The target was an SMI1/KNR4 family protein from Actinomycetota, or possibly one domain of it.

Target sequence: MRDVVTLAAEALADAGAWLEPGLSGAELSAVQAKWGIVFCADHAALLSIGVPVGDGWLDWRHDPDEKVRERLRAPVDGLLFDVTHNEFWPASWGERPADGEAATERAATVLAGWPRLLPLFGHRYLPAGPYPTPSPVLSVVQSDVIWYGSDLLEWVQREFLGVPLPGHTARPDIANWSWLADGYDDYDL

Starting minibinder sequence: MAKTKEITSRRQKIIIKEAEKLGLPVSDVLDENGQLSPEKLEVIEKYADKSEVFAYIAKKYNQP

Predicted structure:
């Protein structure tokens, strides 16, 4: 049986995604060094098989630096937007400072300690590496965080082929992001 | 083809609260199932110049 990432790449191609040639080891290393990131094993494996391009995708080889930077910042920027505009303040952060600038600064400091999420497609993210295989996929729009697959194949099937996710299964923790994705209670707003 | 965007109850509450501030009925901004159909996103986008919250939502949910 072939691995999940190979099956996911085939499913993407079958669904009509345009895959450019995969990143060489040297290209992968250069991307990681340029952006100060580490792809998890599944993400690196996907990009080594083929680089999906087109609407919604990030072309790690060719897209402008500003687009890449924006996509890398988006999960944290979105949470900070909700801190500022939508009263987002998890109970675990303690008492919210009364001064708005102080609250935003404290939120930014806390969020800097959260695991990084790296862009996959649209608003879907994988955890940065090191991270165990299989890596789950999250959808992240501000504080609206949703599990979009327990592995890349399940994600492709949901995203492009209309297959609903199976029922709840145990997923490796993505510290703090998992808490948001598991639907922490409305009283934590 | 534009698809209805799945959202959590947290996002629904944010949209409802903002609609109330703008004087909009909830039915203008959420469908029967509490989700963001393309029709509802169009209404949200129409009010983006009056609401930073709706502007951000429209920008994000009008993407794949």

All structures and binding outcomes described here were computed, not measured.

The first mutant was K17S, in helix 1 of the binder, where K17 had formed a salt bridge with target E87. Its predicted affinity came out far behind that of the starting design, which remained the incumbent. No reliable binding mode emerged. Serine is too short and lacks the charge to replace the bridge, which may have mattered to this version of the interface.

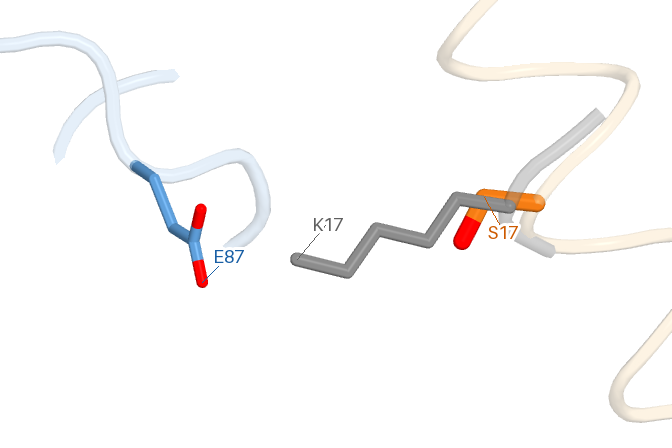
K17S beside target E87, with the old side chain gray, the new one orange and target residues blue. Each close-up shows one of several predicted models, with close polar atoms joined by dashes; the text counts only contacts that most of the models share.

K3Y/E52Y changed binder K3, a loop residue with no stable target contact, and E52 in helix 3, which had packed against and hydrogen-bonded to target H85. After these substitutions the binder was predicted to bind far more loosely, and the pair was dropped. The complex could not be modelled with confidence, and neither tyrosine could be singled out as the cause.

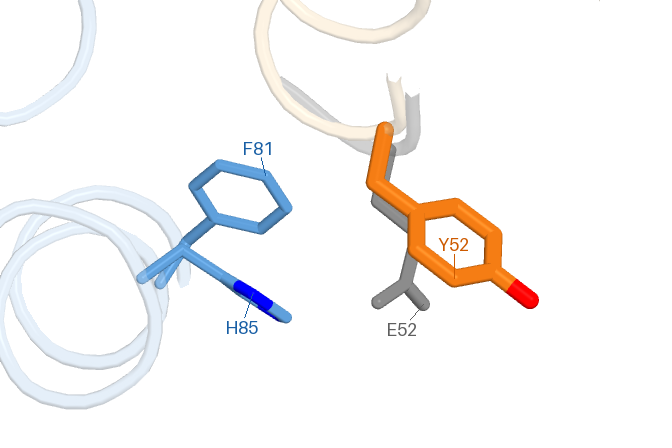
E52Y with target F81 and H85.

In E6R/R10G, binder loop residue E6 had touched target I146 and paired with R158, while R10 in helix 1 had rested on target S143 and L189. The predicted binding verdict was strongly unfavorable, and the incumbent stood. No dependable placement was found. Arginine at position 6 could repel target R158, while glycine removes a side chain and tends to weaken a helix, so either might have contributed.

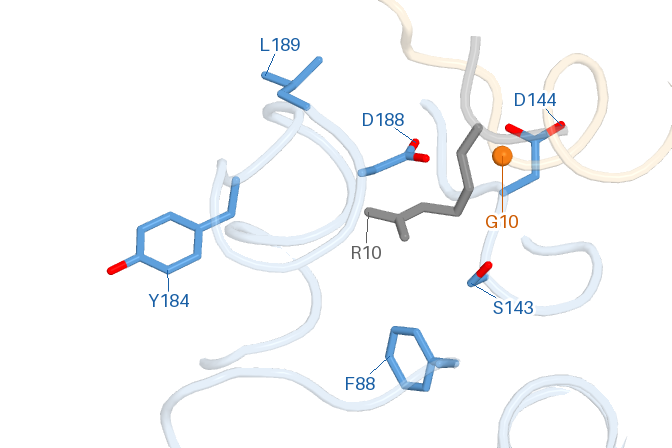
R10G with target F88, S143, D144, Y184, D188 and L189.

E6Y/E52R replaced the binder glutamates that had engaged target R158 and H85, respectively. This mutant was expected to bind much less avidly than the incumbent and was discarded. Its position on the target was uncertain. Losing both acidic partners was a plausible cause, but their effects were not separated.

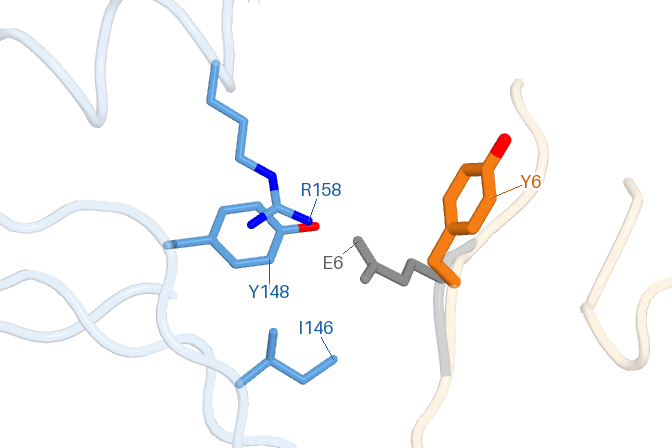
E6Y laid onto the earlier design's pose, with target I146, Y148 and R158.

I7V/Q63N shortened two binder loop residues: I7 had grazed target D144 and I146, and Q63 had packed against target H123. In the predictions, the pair appeared to compromise binding and was not kept. V7 made the same marginal contacts, whereas N63 only brushed H123. That reduced packing may have outweighed a new hydrogen bond from binder R10 to the backbone of target S143.

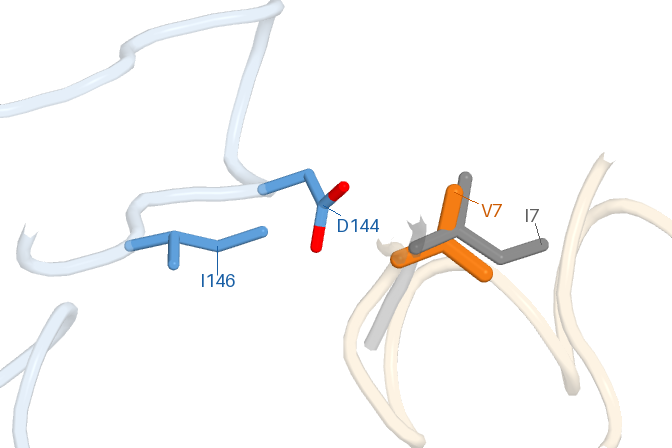
I7V with target D144 and I146.

R10A altered only the binder arginine that lay against target S143 and L189. When it was introduced, the complex was predicted to be much weaker, and R10 was retained. No credible bound arrangement remained. Because alanine suits helices, the loss pointed to a need for the arginine side chain itself, whether for its reach or its charge.

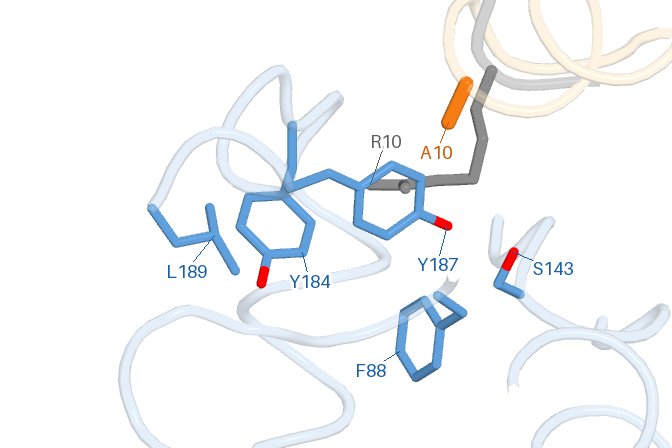
R10A with target F88, S143, Y184, Y187 and L189.

E6D/R11L shortened the binder's acidic partner for target R158 and replaced R11 in helix 1, which had hydrogen-bonded to target Q142 and the V141 backbone and packed on Q142 and D144. Its predicted affinity came out ahead, and it became the incumbent. D6 kept the salt bridge and traded target I146 for packing and a hydrogen bond with Y148. L11 packed on target D144 and bonded to it through its own backbone. Binder Y56 gained contact with target G78, while binder R10 lost target L189 and binder Y61 lost its bond to D144. A better fit along the target strand may explain the gain, though neither substitution was tested alone.

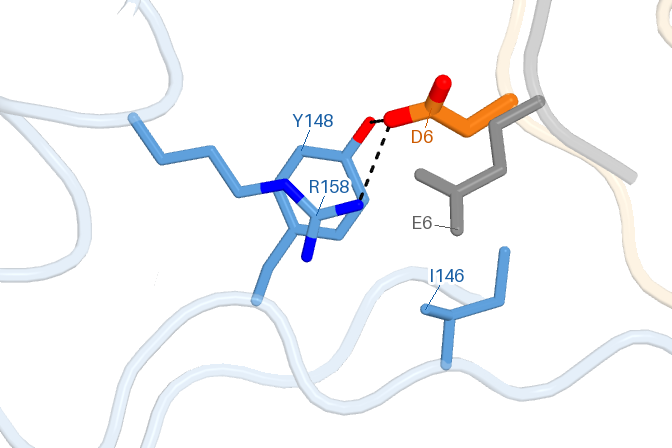
E6D with target I146, Y148 and R158.

Y56R replaced the tyrosine in binder helix 3 that covered target G78, F81 and Q142. After this substitution the binder was predicted to bind more loosely, so Y56 stayed. R56 still touched F81 and Q142 but not G78, and binder P64 gained contact with target G56. A flat ring probably fitted the helical surface around G78 and F81 better than a flexible, charged chain.

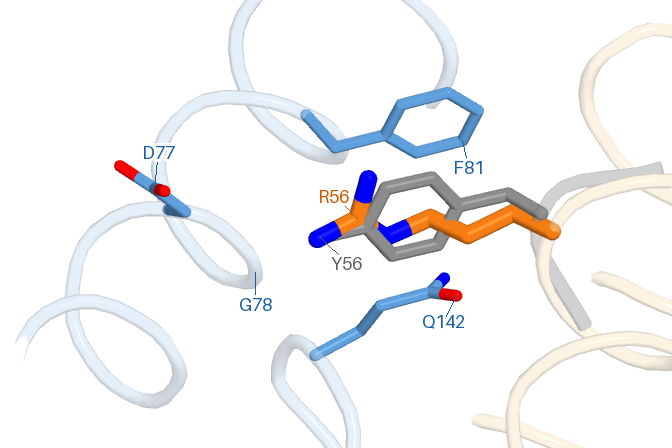
Y56R with target D77, G78, F81 and Q142.

K60Q changed a helix 3 residue of the binder that had packed on target H123 and V141 and bonded to H123 through its backbone. The predicted verdict was favorable, and this mutant became the incumbent. Q60 kept the backbone bond and the V141 contact, while binder Y61 took over the packing on H123 and binder R10 reached target L180. A neutral side chain may have sat more comfortably beside the valine and histidine.

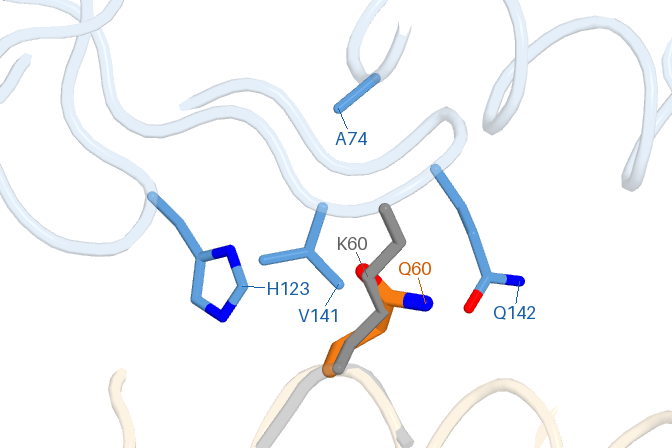
K60Q with target A74, H123, V141 and Q142.

K17L/Y56K altered the binder lysine paired with target E87 and the tyrosine lying on target G78, F81 and Q142. The mutant was predicted to bind less avidly than the incumbent and was set aside. L17 made no lasting contact, K56 missed G78 as arginine had, and binder L11 lost its backbone bond to target D144. Removal of the ring may have been enough, although the lost salt bridge could have added to the cost.

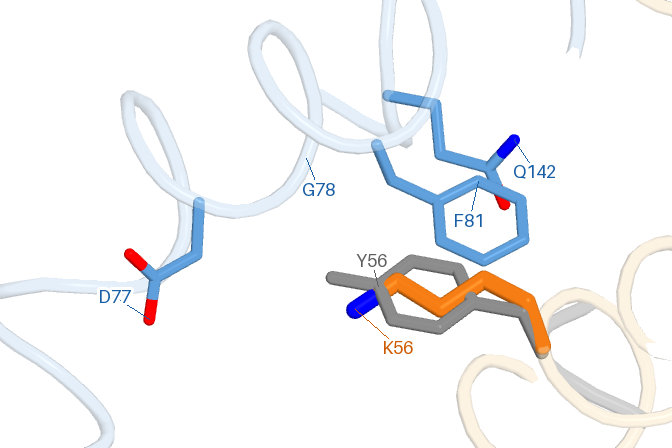
Y56K with target D77, G78, F81 and Q142.

D6E/T8S modified the binder's N-terminal loop, where D6 had engaged target Y148 and R158, and T8 had packed on target D144 and I146 while bonding to D144 through both backbone and side chain. The pair appeared to boost predicted binding and was carried forward. E6 kept the hydrogen bond and salt bridge but no longer packed on Y148. S8 kept both bonds and the I146 contact. Binder R10 left target L180 and Y187 and gained packing and a backbone hydrogen bond with D144. Removing the threonine methyl group may have let the backbone settle around D144, but the credit could not be divided.

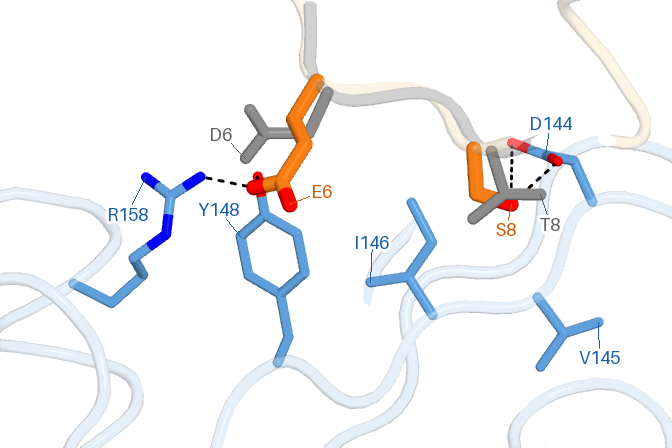
T8S and D6E with target D144, V145, I146, Y148 and R158.

Y56T/Q60H changed the binder tyrosine over target G78, F81 and Q142 and the glutamine beside target H123 and V141. With both introduced, the complex was predicted to be weaker, and the incumbent was unchanged. T56 touched only F81. H60 kept the earlier contacts and added packing on H123 and Q142 and a hydrogen bond to Q142, which apparently did not make up for the missing tyrosine.

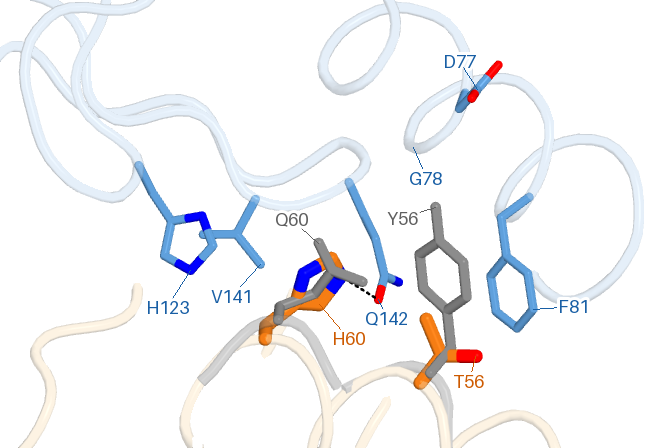
Q60H and Y56T with target D77, G78, F81, H123, V141 and Q142.

In R10E/E52L, binder R10 had contacted target S143, D144 and L189, and binder E52 had packed on target H85. Predicted affinity fell far behind the incumbent's, and the mutant was dropped. The binder moved to a different position, with E10 grazing target A74 and L52 grazing target D55 and F160. Charge reversal near the acidic D144 was a plausible cause, in keeping with R10A, although E52L was not isolated.

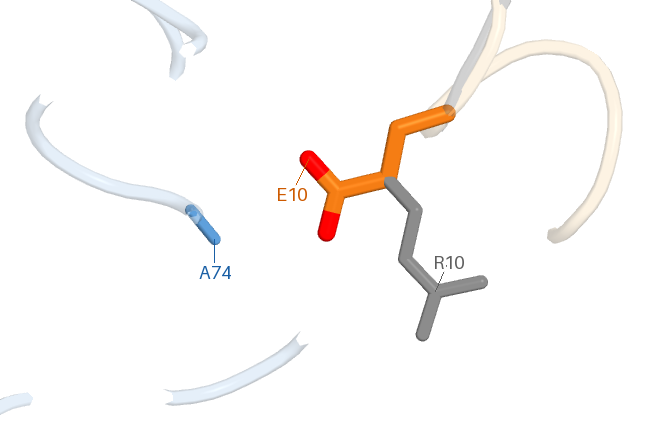
R10E with target A74, the old binder laid onto the new pose.

V53T added a hydroxyl group in binder helix 3, where valine had lightly touched target F81, H85 and N86. Afterwards the binder was expected to bind as before, and the substitution was not adopted. T53 hydrogen-bonded to N86, and binder K13 formed a salt bridge with target D185. These polar contacts may only have repaid the cost of displacing water.

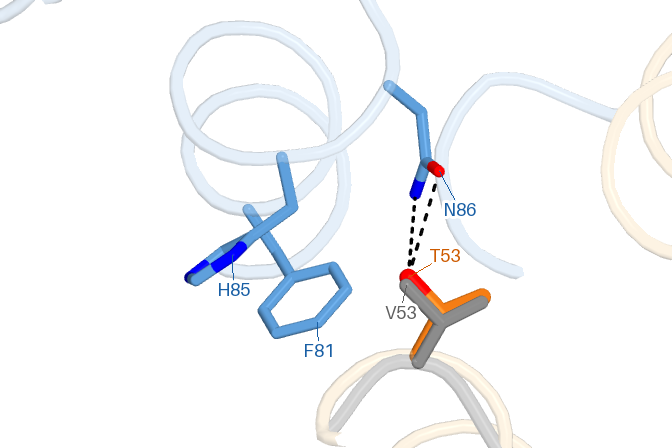
V53T with target F81, H85 and N86.

I14Y/E52S replaced binder I14, which had packed on target N86 from helix 1, and E52, which had lain against target H85. The predicted verdict was neutral, and the incumbent stood. Y14 packed on target D82 and N86 and bonded to S143, and binder R10 bonded to the backbone of target L180. S52 only skimmed target F81 and H85. Gains and losses may have cancelled, or both positions may simply have tolerated these residues.

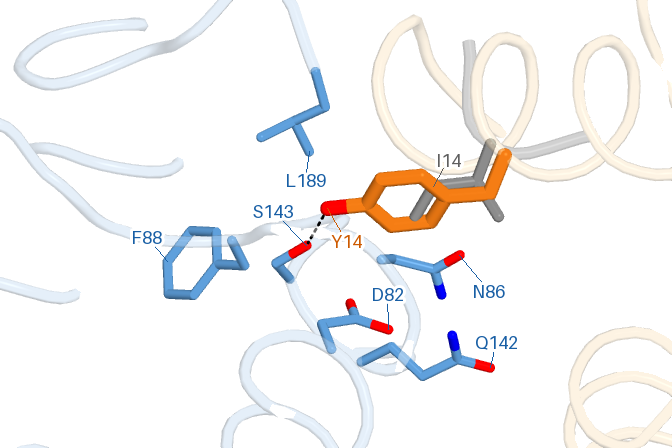
I14Y with target D82, N86, F88, Q142, S143 and L189.

Q60M/Y61F changed adjacent binder residues that had both contacted target H123 and V141. The mutant was predicted to bind about as well as the incumbent and was not retained. M60 kept the backbone bond to H123 and packed on both residues, whereas F61 touched only V141. The patch stayed covered, suggesting that neither the amide nor the hydroxyl group was essential.

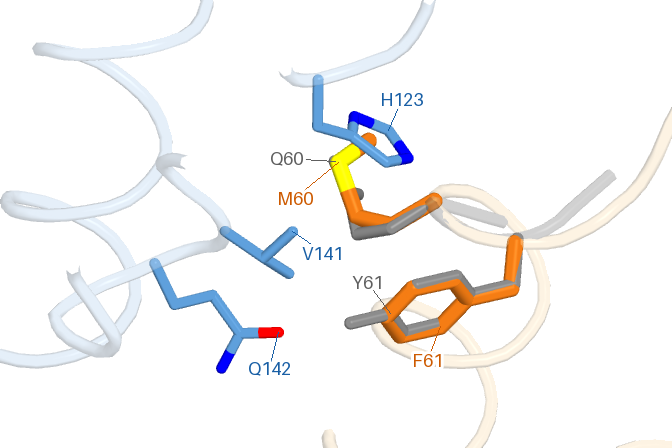
Q60M and Y61F with target H123, V141 and Q142.

S8A/K17S removed the binder hydroxyl bonded to target D144 and the lysine paired with target E87. The pair appeared neutral for predicted binding and was not carried forward. A8 kept its backbone bond to D144 and its packing on target I146, S17 made no persistent contact, and binder R10 gained target Y187. K17S had been very costly in the starting design, so the improved interface may have depended less on that salt bridge, although compensation by S8A was not excluded.

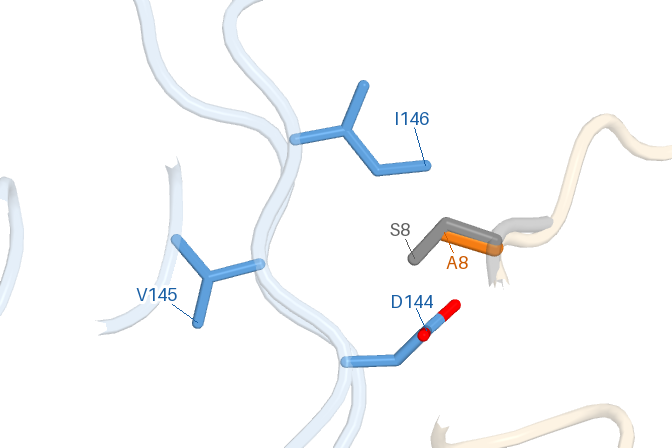
S8A with target D144, V145 and I146.

I57L/P64E changed binder I57 in helix 3, which had grazed target Q142, and the terminal P64, which had grazed target D55. With these introduced, the modelled complex was about as tight as before, and the incumbent remained. L57 lightly touched target V141 and Q142, while E64 packed on target G122 and H123 and hydrogen-bonded to H123. The added contacts did not explain the unchanged outcome.

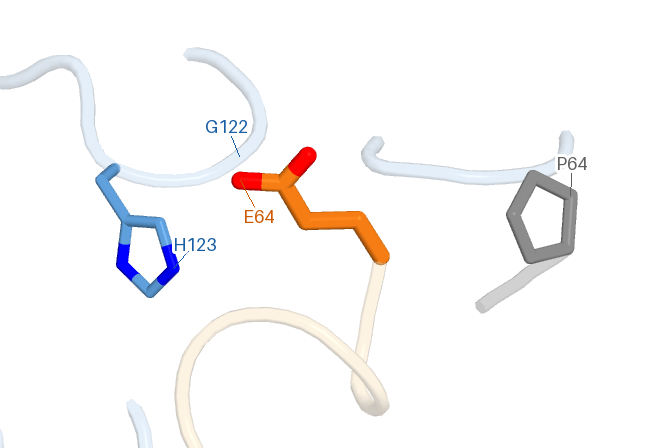
P64E with target G122 and H123, the old binder laid onto the new pose.

The best design overall came from the D6E/T8S mutant. With position 6 back to glutamate, it differed from the start by T8S/R11L/K60Q. Its interface was modelled with confidence, and it was predicted to bind far better than the starting design.

Final sequence: MAKTKEISSRLQKIIIKEAEKLGLPVSDVLDENGQLSPEKLEVIEKYADKSEVFAYIAKQYNQP

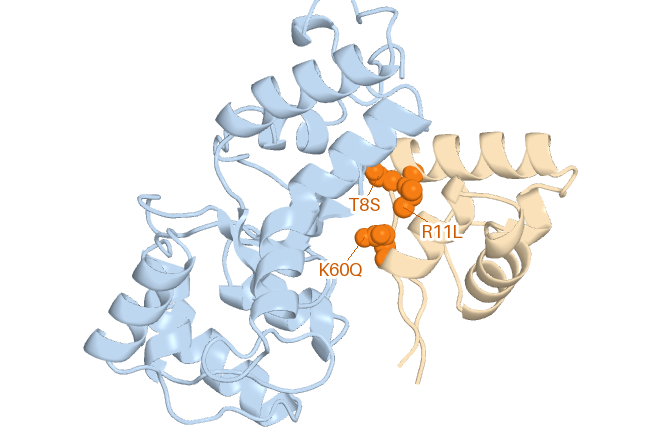
The final complex, with the target pale blue, the binder pale orange and side chains that differ from the start as orange spheres.

The predictions favored a binder that gathered backbone hydrogen bonds from positions 8, 10 and 11 around target D144, with a small residue at 8 and leucine at 11. They favored an acidic residue at binder position 6 facing target Y148 and R158, and arginine at 10 against target S143, D144 and L189. In helix 3, they favored tyrosine at 56 across target G78, F81 and Q142, and neutral glutamine or methionine at 60, followed by an aromatic residue at 61, over target H123 and V141. Binder K17, opposite target E87, was worth keeping, although its importance depended on context.

The predictions disfavored a small or acidic residue at binder position 10 and a basic or small one at 56. Mutants with arginine or tyrosine at 6, or tyrosine, arginine or leucine at 52, also fared poorly, though these were only tested alongside other substitutions. Extra polar contacts from binder positions 14, 53 and 64 brought no net predicted gain in the mutants tried.